Scientist: The target is a bacterial HEPN domain-containing protein: MKHATDAALDQLDALLILLRQIEGLREKKRGTFYRRSSAFLHFHEDPKGLFADLRYPDDWHRFPVNTEAEQNALVTAARDLLQSLQATQSTRRTA

The starting antibody Fv, numbered sequentially along each chain, is: VH: QITLKESGPTLVKPTQTLTLTCTVSGFSLTGLDVHWIRQPPGKALEWLGVIAFDGRTEYNAAFMSRLTITKDNSKNQVVLTMNNMDPVDTATYYCARIDFVTSSFAYWGQGTLVTVSS VL: DIQMTQSPSSLSASVGDRVTITCKASQDISNDVAWYQQKPGKAPKLLIYDASRRHTGVPDRFSGSGYGTDFTFTISSLQPEDIATYFCQQSYDFPITFGQGTKLEIK

Modelled complex:
């Protein structure tokens, strides 16, 4: 398993477009999305296919992204995780 | 318990290469990123770069021509190498980690002052 | 690079005073601002993240606000142990950049 090359990312153009629309994420390098200063989502390629890693509080979780259904599942997981992290950050707001 | 500690030489001559080691404990380098940040005496902090959990790096463009960050996951060590040191590079050098929830630097080493003089 | 311009550079106040420090970003950075306290010879300590949220264990007298380009950090009632340099940080984009700091002293 290695980091996705530009050639691999070219196969994921539609997915990258969807990810760029997510509020709270910034693509600071092609195919690498950040939440604030933390890497949040990036891609790997392997002889078995293309994969995304998504950063959960406990560890990175790996998602296949070879089909439209798999790509949509990743986008849903990323949005849900961001909402969950927003709720978790809400301990006490300043005045 | 999460800790980071910088070690290395405290005096370097101009043109020499600085090598600093950050030794971490309480977390895995395969799971979290480590950043290098410096502070010249009496001045603002300057972000130097980051080595990610998977070994990818990002560098501040101002330093990138002479800066390398590497790591050894099994030794819990992150290494900063900075070539061609100059007296203006005199600073306290920190390694630091983002807290995942806050995405802000909640964990810092104690820092090590590196003096560059002839 | 995103510049964080902090004001004032130094401040002298009495115990019990309300202290206000500002940071201005050179571009819209949403709420991607943190505030730190740094005492001499020590590493920075995180106080505020996401512009307005207190880090765990930070006393209620510390607060922050702002969105976009203008950010404010406030100590509602200054205590003797609050003598330090305070600075802001943006992480909206690389390189991560910091304000130059505000040195806070007690009269």
């Amino acid at each position: 398993m290695k980091h996705a090359t530009d050639a691999a990312l070219d196969q994921l153009d539609a997915l990258l477009i969807l990810l760029r629309q997510i509020e709270g994420l910034r693509e600071k390098k092609r195919g690498t999305f950040y939440r604030r200063s933390s890497a949040f989502l990036h891609f790997h390629e392997d002889p078995k296919g293309l994969f995304a890693d998504l950063r959960y509080p406990d560890d990175w979780h790996r998602f296949p992204v070879n089909t439209e259904a798999e790509q949509n599942a990743l986008v849903t997981a990323a949005r849900d995780l961001l909402q969950s992290l927003q709720a978790t950050q809400s301990t006490r707001r300043t005045a | 318990q999460i800790t980071l500690k910088e070690s290395g030489p405290t005096l370097v001559k101009p043109t020499q290469t600085l090598t600093l080691t950050c030794t971490v404990s309480g977390f895995s380098l395969t799971g979290l990123d480590v950043h290098w940040i410096r502070q010249p005496p009496g001045k603002a902090l300057e972000w130097l770069g980051v080595i990610a959990f998977d070994g990818r790096t990002e560098y501040n463009a101002a330093f990138m021509s002479r800066l390398t960050i590497t790591k050894d996951n099994s030794k819990n060590q992150v290494v900063l190498t900075m070539n061609n040191m100059d007296p203006v590079d005199t600073a306290t050098y920190y390694c630091a980690r983002i807290d995942f929830v806050t995405s802000s630097f909640a964990y810092w080493g104690q820092g090590t002052l590196v003096t560059v003089s002839s | 690079d995103i510049q964080m311009t902090q004001s004032p550079s130094s401040l002298s106040a009495s115990v019990g005073d309300r202290v206000t420090i500002t940071c201005k970003a050179s571009q819209d950075i949403s709420n991607d601002v943190a505030w730190y306290q740094q005492k001499p010879g020590k590493a920075p300590k995180l106080l505020i993240y996401d512009a307005s949220r207190r880090h765990t264990g930070v006393p209620d007298r510390f607060s922050g606000s702002g969105y976009g380009t203008d950010f404010t950090f406030t100590i509602s009632s200054l205590q003797p142990e609050d003598i330090a340099t305070y600075f802001c940080q943006q992480s909206y984009d690389f390189p991560i950049t910091f304000g130059q700091g505000t040195k806070l002293e007690i009269k």

All structures and effects on binding described here are computed predictions, and none is a laboratory measurement.

The first round is heavy-chain G31->W + light-chain S91->W. What happens?

Colleague: The glycine's backbone hydrogen-bonds to target R55, while the serine bonds to target K28 and S37. The predicted effect is negative, so the starting design remains the running best. The complex cannot be modelled reliably. Tryptophan may be too bulky, but neither replacement can be blamed alone.

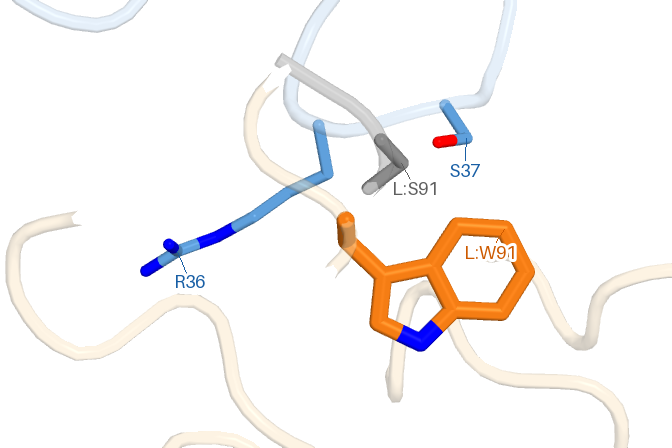
Light-chain S91->W beside target R36 and S37, with the old side chain gray, the new one orange and target residues blue. In every panel, a dashed line is a polar contact in that particular model; the discussion ignores those that don't recur across predictions.

Scientist: What about heavy-chain F53->H?

Colleague: This CDR-H2 phenylalanine rests against target H42 and W60. The replacement brings a predicted gain and becomes the running best. Histidine still lies against W60 and now hydrogen-bonds to H42, so a ring that can also make polar contacts seems to suit this spot.

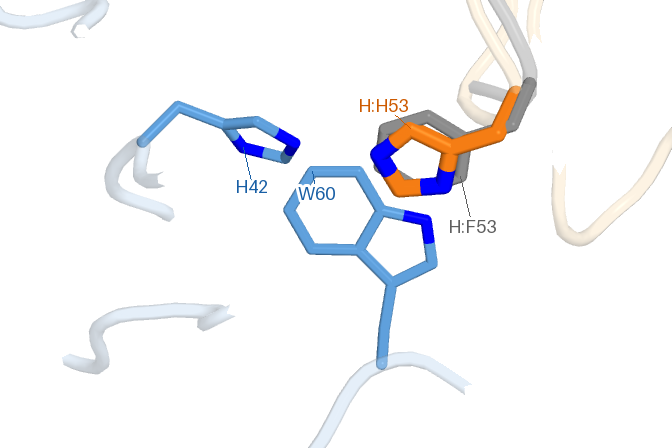
Heavy-chain F53->H with target H42 and W60.

Scientist: How does light-chain S30->R fare?

Colleague: The serine, in CDR-L1, has no lasting contact with the target. Predicted binding is essentially unchanged, and the serine stays. Arginine forms a salt bridge with target E23, but hydrogen bonds from heavy-chain D54 to target H3 and from light-chain N31 to target R36 disappear, perhaps cancelling the benefit.

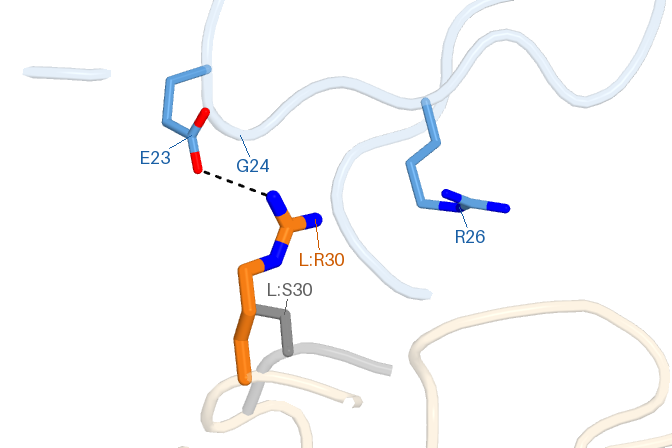
Light-chain S30->R with target E23, G24 and R26.

Scientist: And light-chain F94->H?

Colleague: This CDR-L3 ring sits against target K28 and Y34. There is a large predicted loss, so the replacement is dropped. No dependable structure shows why, but the tyrosine ring and the lysine's hydrocarbon stem may prefer a nonpolar neighbour.

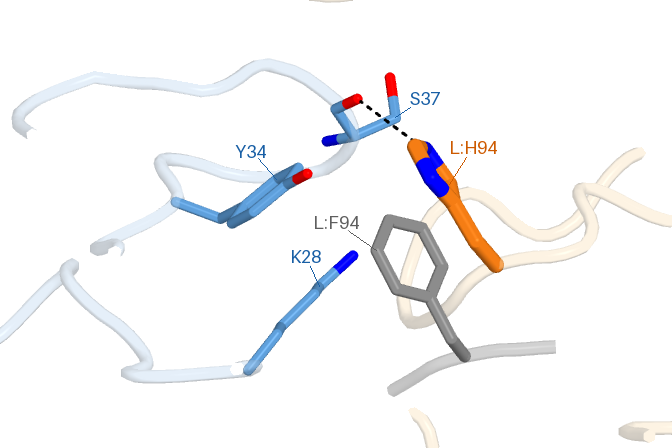
Light-chain F94->H with target K28, Y34 and S37.

Scientist: What does light-chain R53->K do?

Colleague: In the running best, this CDR-L2 arginine leans on target S90. The predicted effect is neutral, and arginine is retained. Lysine only grazes target Q89 and S90, which suggests that close packing here matters little, at least while the positive charge is preserved.

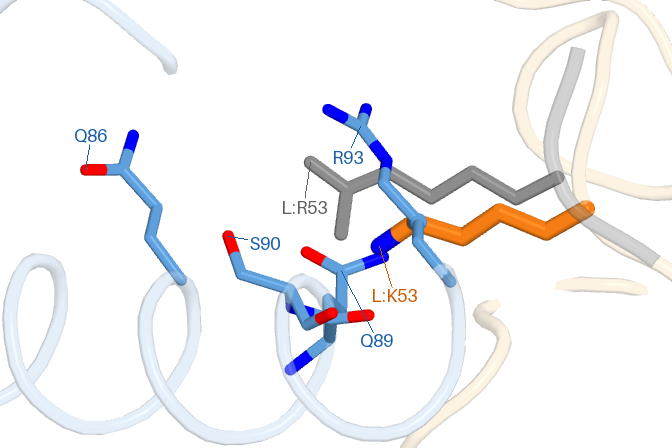
Light-chain R53->K with target Q86, Q89, S90 and R93.

Scientist: What comes of heavy-chain S103->Q?

Colleague: The CDR-H3 serine hydrogen-bonds to target R35 and touches R36. The prediction hardly moves, so the running best stands. Glutamine lies against both arginines and reaches target S37 and S38 with hydrogen bonds. Meanwhile, heavy-chain D54 loses its packing and backbone bond with target H3, which may offset the new contacts.

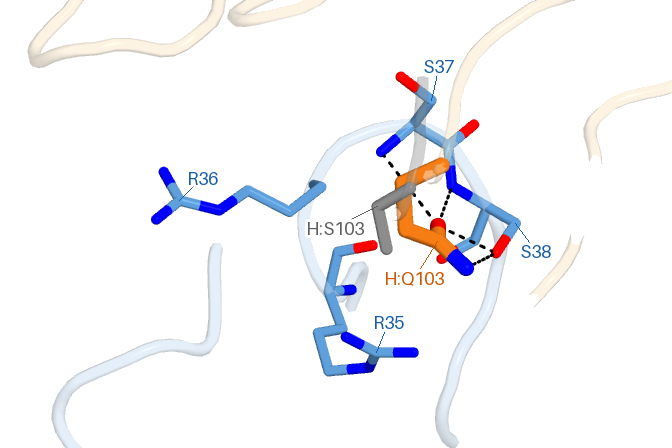
Heavy-chain S103->Q with target R35, R36, S37 and S38.

Scientist: The next round is heavy-chain D54->T. How does it go?

Colleague: The aspartate, in CDR-H2, bonds to target H3 through both backbone and side chain, and nestles against H3 and H44. The predicted effect is strongly negative, and aspartate stays. The variant has no trustworthy placement. Threonine is uncharged and branches near the backbone, and either feature might disturb the fit against these histidines.

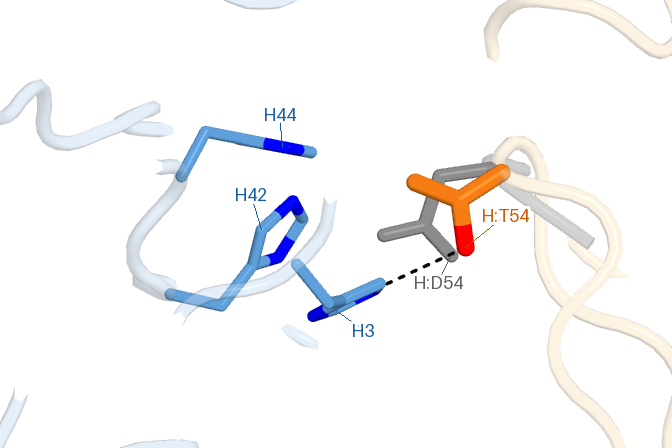
Heavy-chain D54->T with target H3, H42 and H44.

Scientist: And heavy-chain D54->E + heavy-chain V101->I?

Colleague: The aspartate has those same histidine contacts, and the CDR-H3 valine's backbone bonds to target Q89. The pair gives a predicted loss and is discarded. Its contacts are too uncertain to read. Both replacements keep their chemistry while adding a carbon, so space may be tight at either site.

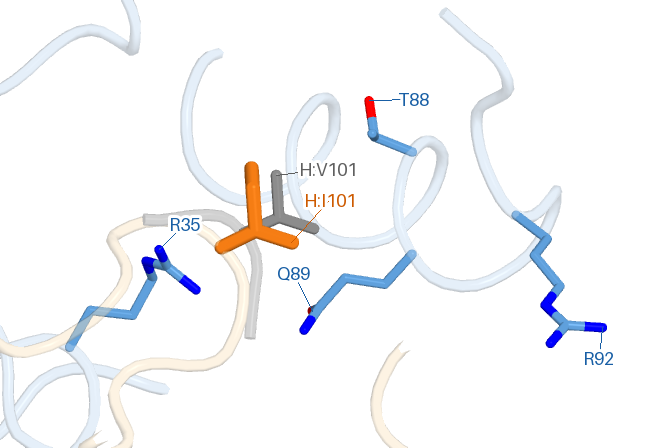
Heavy-chain V101->I with target R35, T88, Q89 and R92.

Scientist: What about heavy-chain G31->S + heavy-chain D54->N + light-chain N31->Y?

Colleague: The glycine now just brushes target R55 and W60, the aspartate engages target H3 and H44, and the light-chain asparagine bonds to target R36. Together their predicted effect is negative, leaving the running best as it is. No reliable arrangement emerges. Disrupted hydrogen bonds are a plausible cause, but this round cannot separate the replacements.

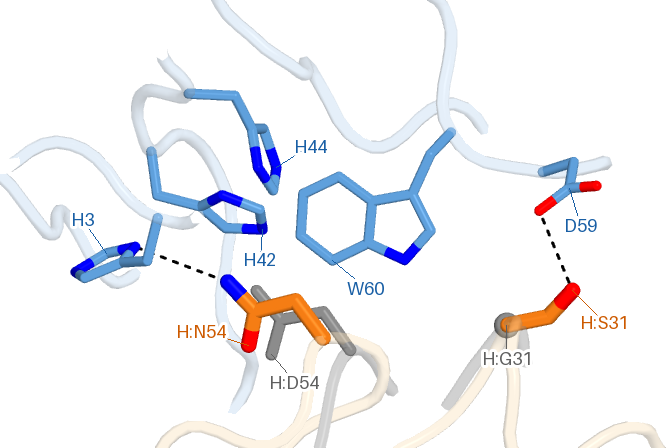
Heavy-chain D54->N + heavy-chain G31->S with target H3, H42, H44, D59 and W60.

Scientist: How does heavy-chain A52->E turn out?

Colleague: This CDR-H2 alanine makes no consistent target contact. The predicted effect is positive, and glutamate joins the running best. It forms a salt bridge with target K29 and both touches and hydrogen-bonds to Y34. Elsewhere, heavy-chain S103 gains a bond to the backbone of target R35, while light-chain D50 loses one to target Q89. The longer, acidic side chain probably helps by reaching partners that alanine cannot.

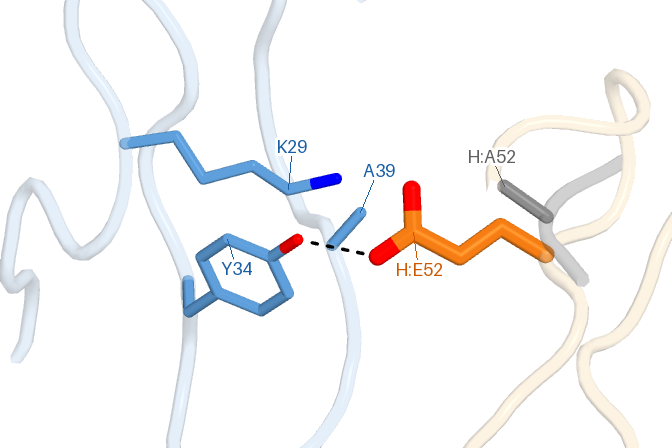
Heavy-chain A52->E with target K29, Y34 and A39.

Scientist: Next is heavy-chain G31->S + light-chain S30->R + light-chain F94->L. What follows?

Colleague: Beforehand, the glycine skims target R55 and W60, the serine has no regular partner, and the phenylalanine meets target K28 and Y34. The result is a predicted gain, and all three are carried forward.

The antibody shifts on the target. Heavy-chain S31 hydrogen-bonds to target D59 and, through its backbone, W60. Light-chain L94 settles against target Y34 and S37, while light-chain R30 finds no stable partner. Heavy-chain D33 gains a salt bridge with target R55, heavy-chain H53 trades its bond to target H42 for one to D53, and heavy-chain D54 bonds to target H44 but stops packing against H3. Heavy-chain E52 loses its bond to target Y34.

Leucine keeps its site nonpolar, unlike the earlier histidine, and the new seating may improve the polar pairings. Still, no single replacement can take the credit.

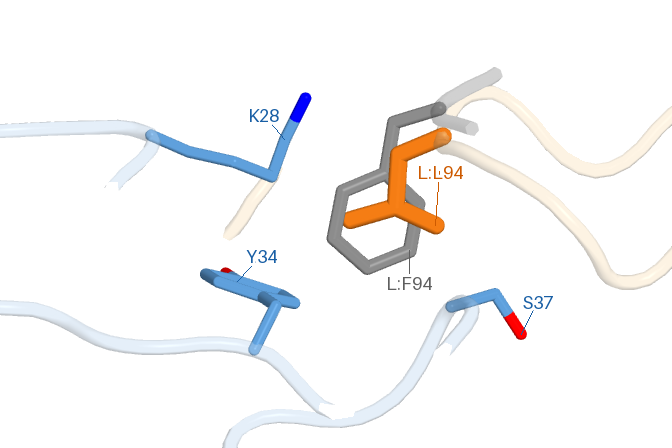
Light-chain F94->L with target K28, Y34 and S37, the old binder superimposed on the new pose.

Scientist: What does heavy-chain D54->N do by itself?

Colleague: The aspartate now bonds to target H3 and H44, and sits near the like-charged target D53. A predicted loss follows, so aspartate is kept. Asparagine merely rests against H3. Heavy-chain H53 loses its bond to target D53, and heavy-chain R56 its bonds to target H42 and F43, although heavy-chain E52 regains its bond to target Y34. The aspartate's network seems to outweigh any charge repulsion.

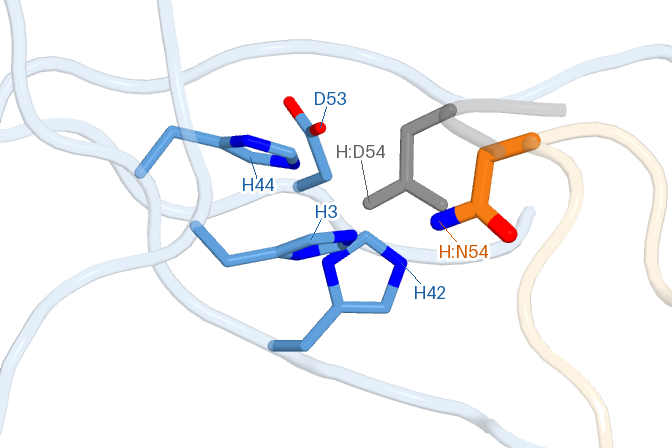
Heavy-chain D54->N with target H3, H42, H44 and D53.

Scientist: And heavy-chain L32->H?

Colleague: This CDR-H1 leucine lies against target D58. There is no appreciable predicted gain or loss, and leucine remains. Histidine makes no persistent contact. The bond from heavy-chain E52 to target Y34 returns, while heavy-chain H53 loses its bond to target D53 and heavy-chain F100 its packing against target P57. These changes may roughly balance.

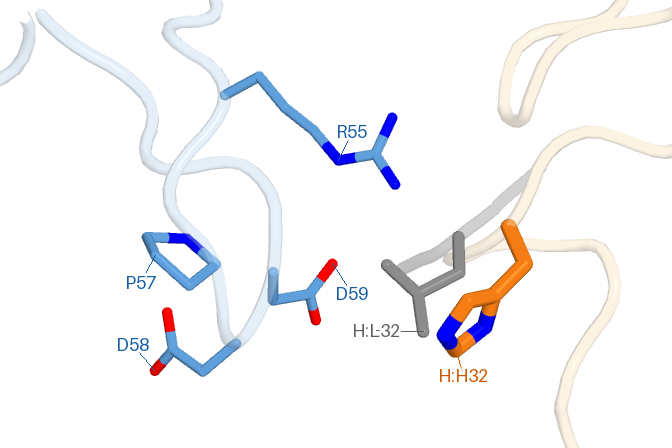
Heavy-chain L32->H with target R55, P57, D58 and D59.

Scientist: What happens with heavy-chain L32->R + heavy-chain H53->V + heavy-chain S103->W?

Colleague: The leucine touches target D58, the histidine bonds to target D53 and W60, and the serine has only glancing contact with target R35 and R36. The predicted loss is large, and none is kept. The binding geometry is unresolved. Valine lacks histidine's ring and polar atoms, and the larger residues might crowd the interface, but their separate effects are unknown.

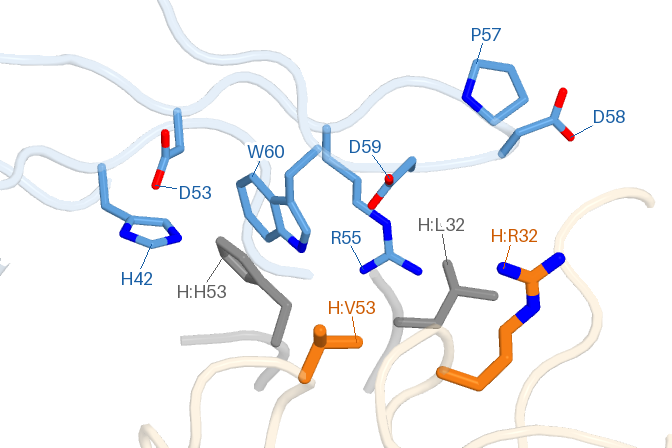
Heavy-chain L32->R + heavy-chain H53->V with target H42, D53, R55, D58 and W60.

Scientist: How about heavy-chain D54->Y?

Colleague: The aspartate again holds target H44 and, through its backbone, H3. The predicted effect is negative, so the running best is unchanged. Tyrosine lies against target H3 and H42 without those hydrogen bonds. Heavy-chain S31, D33 and H53 lose their polar links to target D59, R55 and D53 respectively, and heavy-chain R56 approaches the like-charged target K29. Bonds regained with target Y34 and R36 apparently cannot compensate.

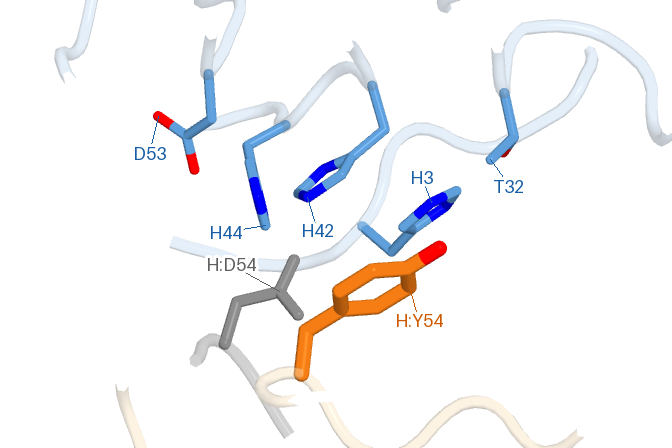
Heavy-chain D54->Y with target H3, T32, H42, H44 and D53.

Scientist: What about heavy-chain G55->D + heavy-chain I98->M?

Colleague: The CDR-H2 glycine is in faint contact with target H3, as is the CDR-H3 isoleucine with target S37 and S38. The predicted effect is positive, making this the running best. Aspartate has no sustained target contact and methionine only brushes the same serines, so the contacts do not explain the gain.

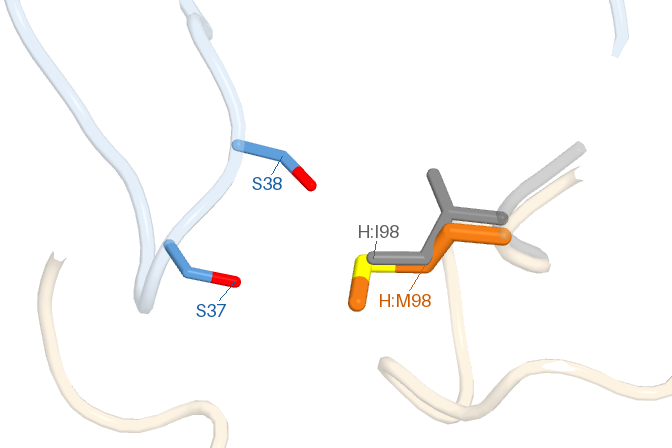
Heavy-chain I98->M with target S37 and S38.

Scientist: Which design is best overall?

Colleague: That one, with a large predicted gain over the start. It carries heavy-chain G31->S + A52->E + F53->H + G55->D + I98->M and light-chain S30->R + F94->L.

Its sequence is: VH: QITLKESGPTLVKPTQTLTLTCTVSGFSLTSLDVHWIRQPPGKALEWLGVIEHDDRTEYNAAFMSRLTITKDNSKNQVVLTMNNMDPVDTATYYCARMDFVTSSFAYWGQGTLVTVSS VL: DIQMTQSPSSLSASVGDRVTITCKASQDIRNDVAWYQQKPGKAPKLLIYDASRRHTGVPDRFSGSGYGTDFTFTISSLQPEDIATYFCQQSYDLPITFGQGTKLEIK

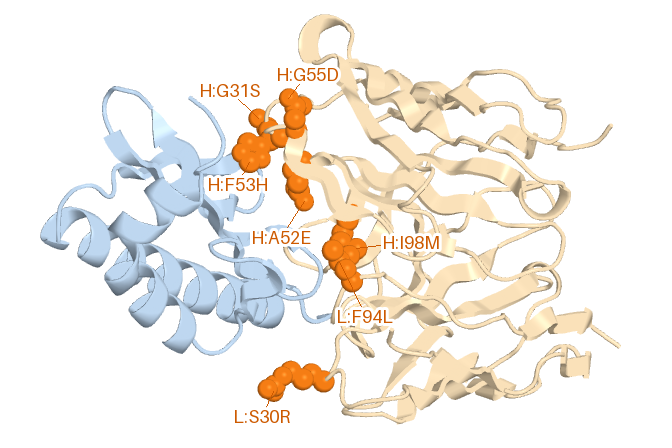
The whole final complex, with the target pale blue, the binder pale orange and side chains that differ from the start as orange spheres.

Scientist: What does this target want from a binder?

Colleague: The predictions favor a closely fitted polar CDR-H2. Heavy-chain H53 offers a hydrogen-bonding ring to target D53 and W60, while heavy-chain D54 and R56 engage target H3, H42 and H44. Nearby, the small, polar heavy-chain S31 bonds to target D59.

They also favor acids facing the target's basic residues. In the final model, heavy-chain D33, E58 and D99 pair with target R55, K29 and R92 respectively. Light-chain D32 and D50 pair with target R36, and light-chain D93 with target R26 and K28. Glutamate at heavy-chain 52 gives a predicted gain too, though its contacts are not evident in the final complex.

For packing, heavy-chain F100 lays an aromatic ring among target F40, Y56, P57 and L85, although no round varies it, and light-chain 94 appears to need a nonpolar side chain against target Y34.

The predictions argue against histidine at light-chain 94 and against threonine, asparagine or tyrosine at heavy-chain 54. Tryptophan in place of small interface residues is also suspect, though it appears only in combined replacements. Extra contacts, like those of glutamine at heavy-chain 103, may bring no predicted gain when existing ones are lost.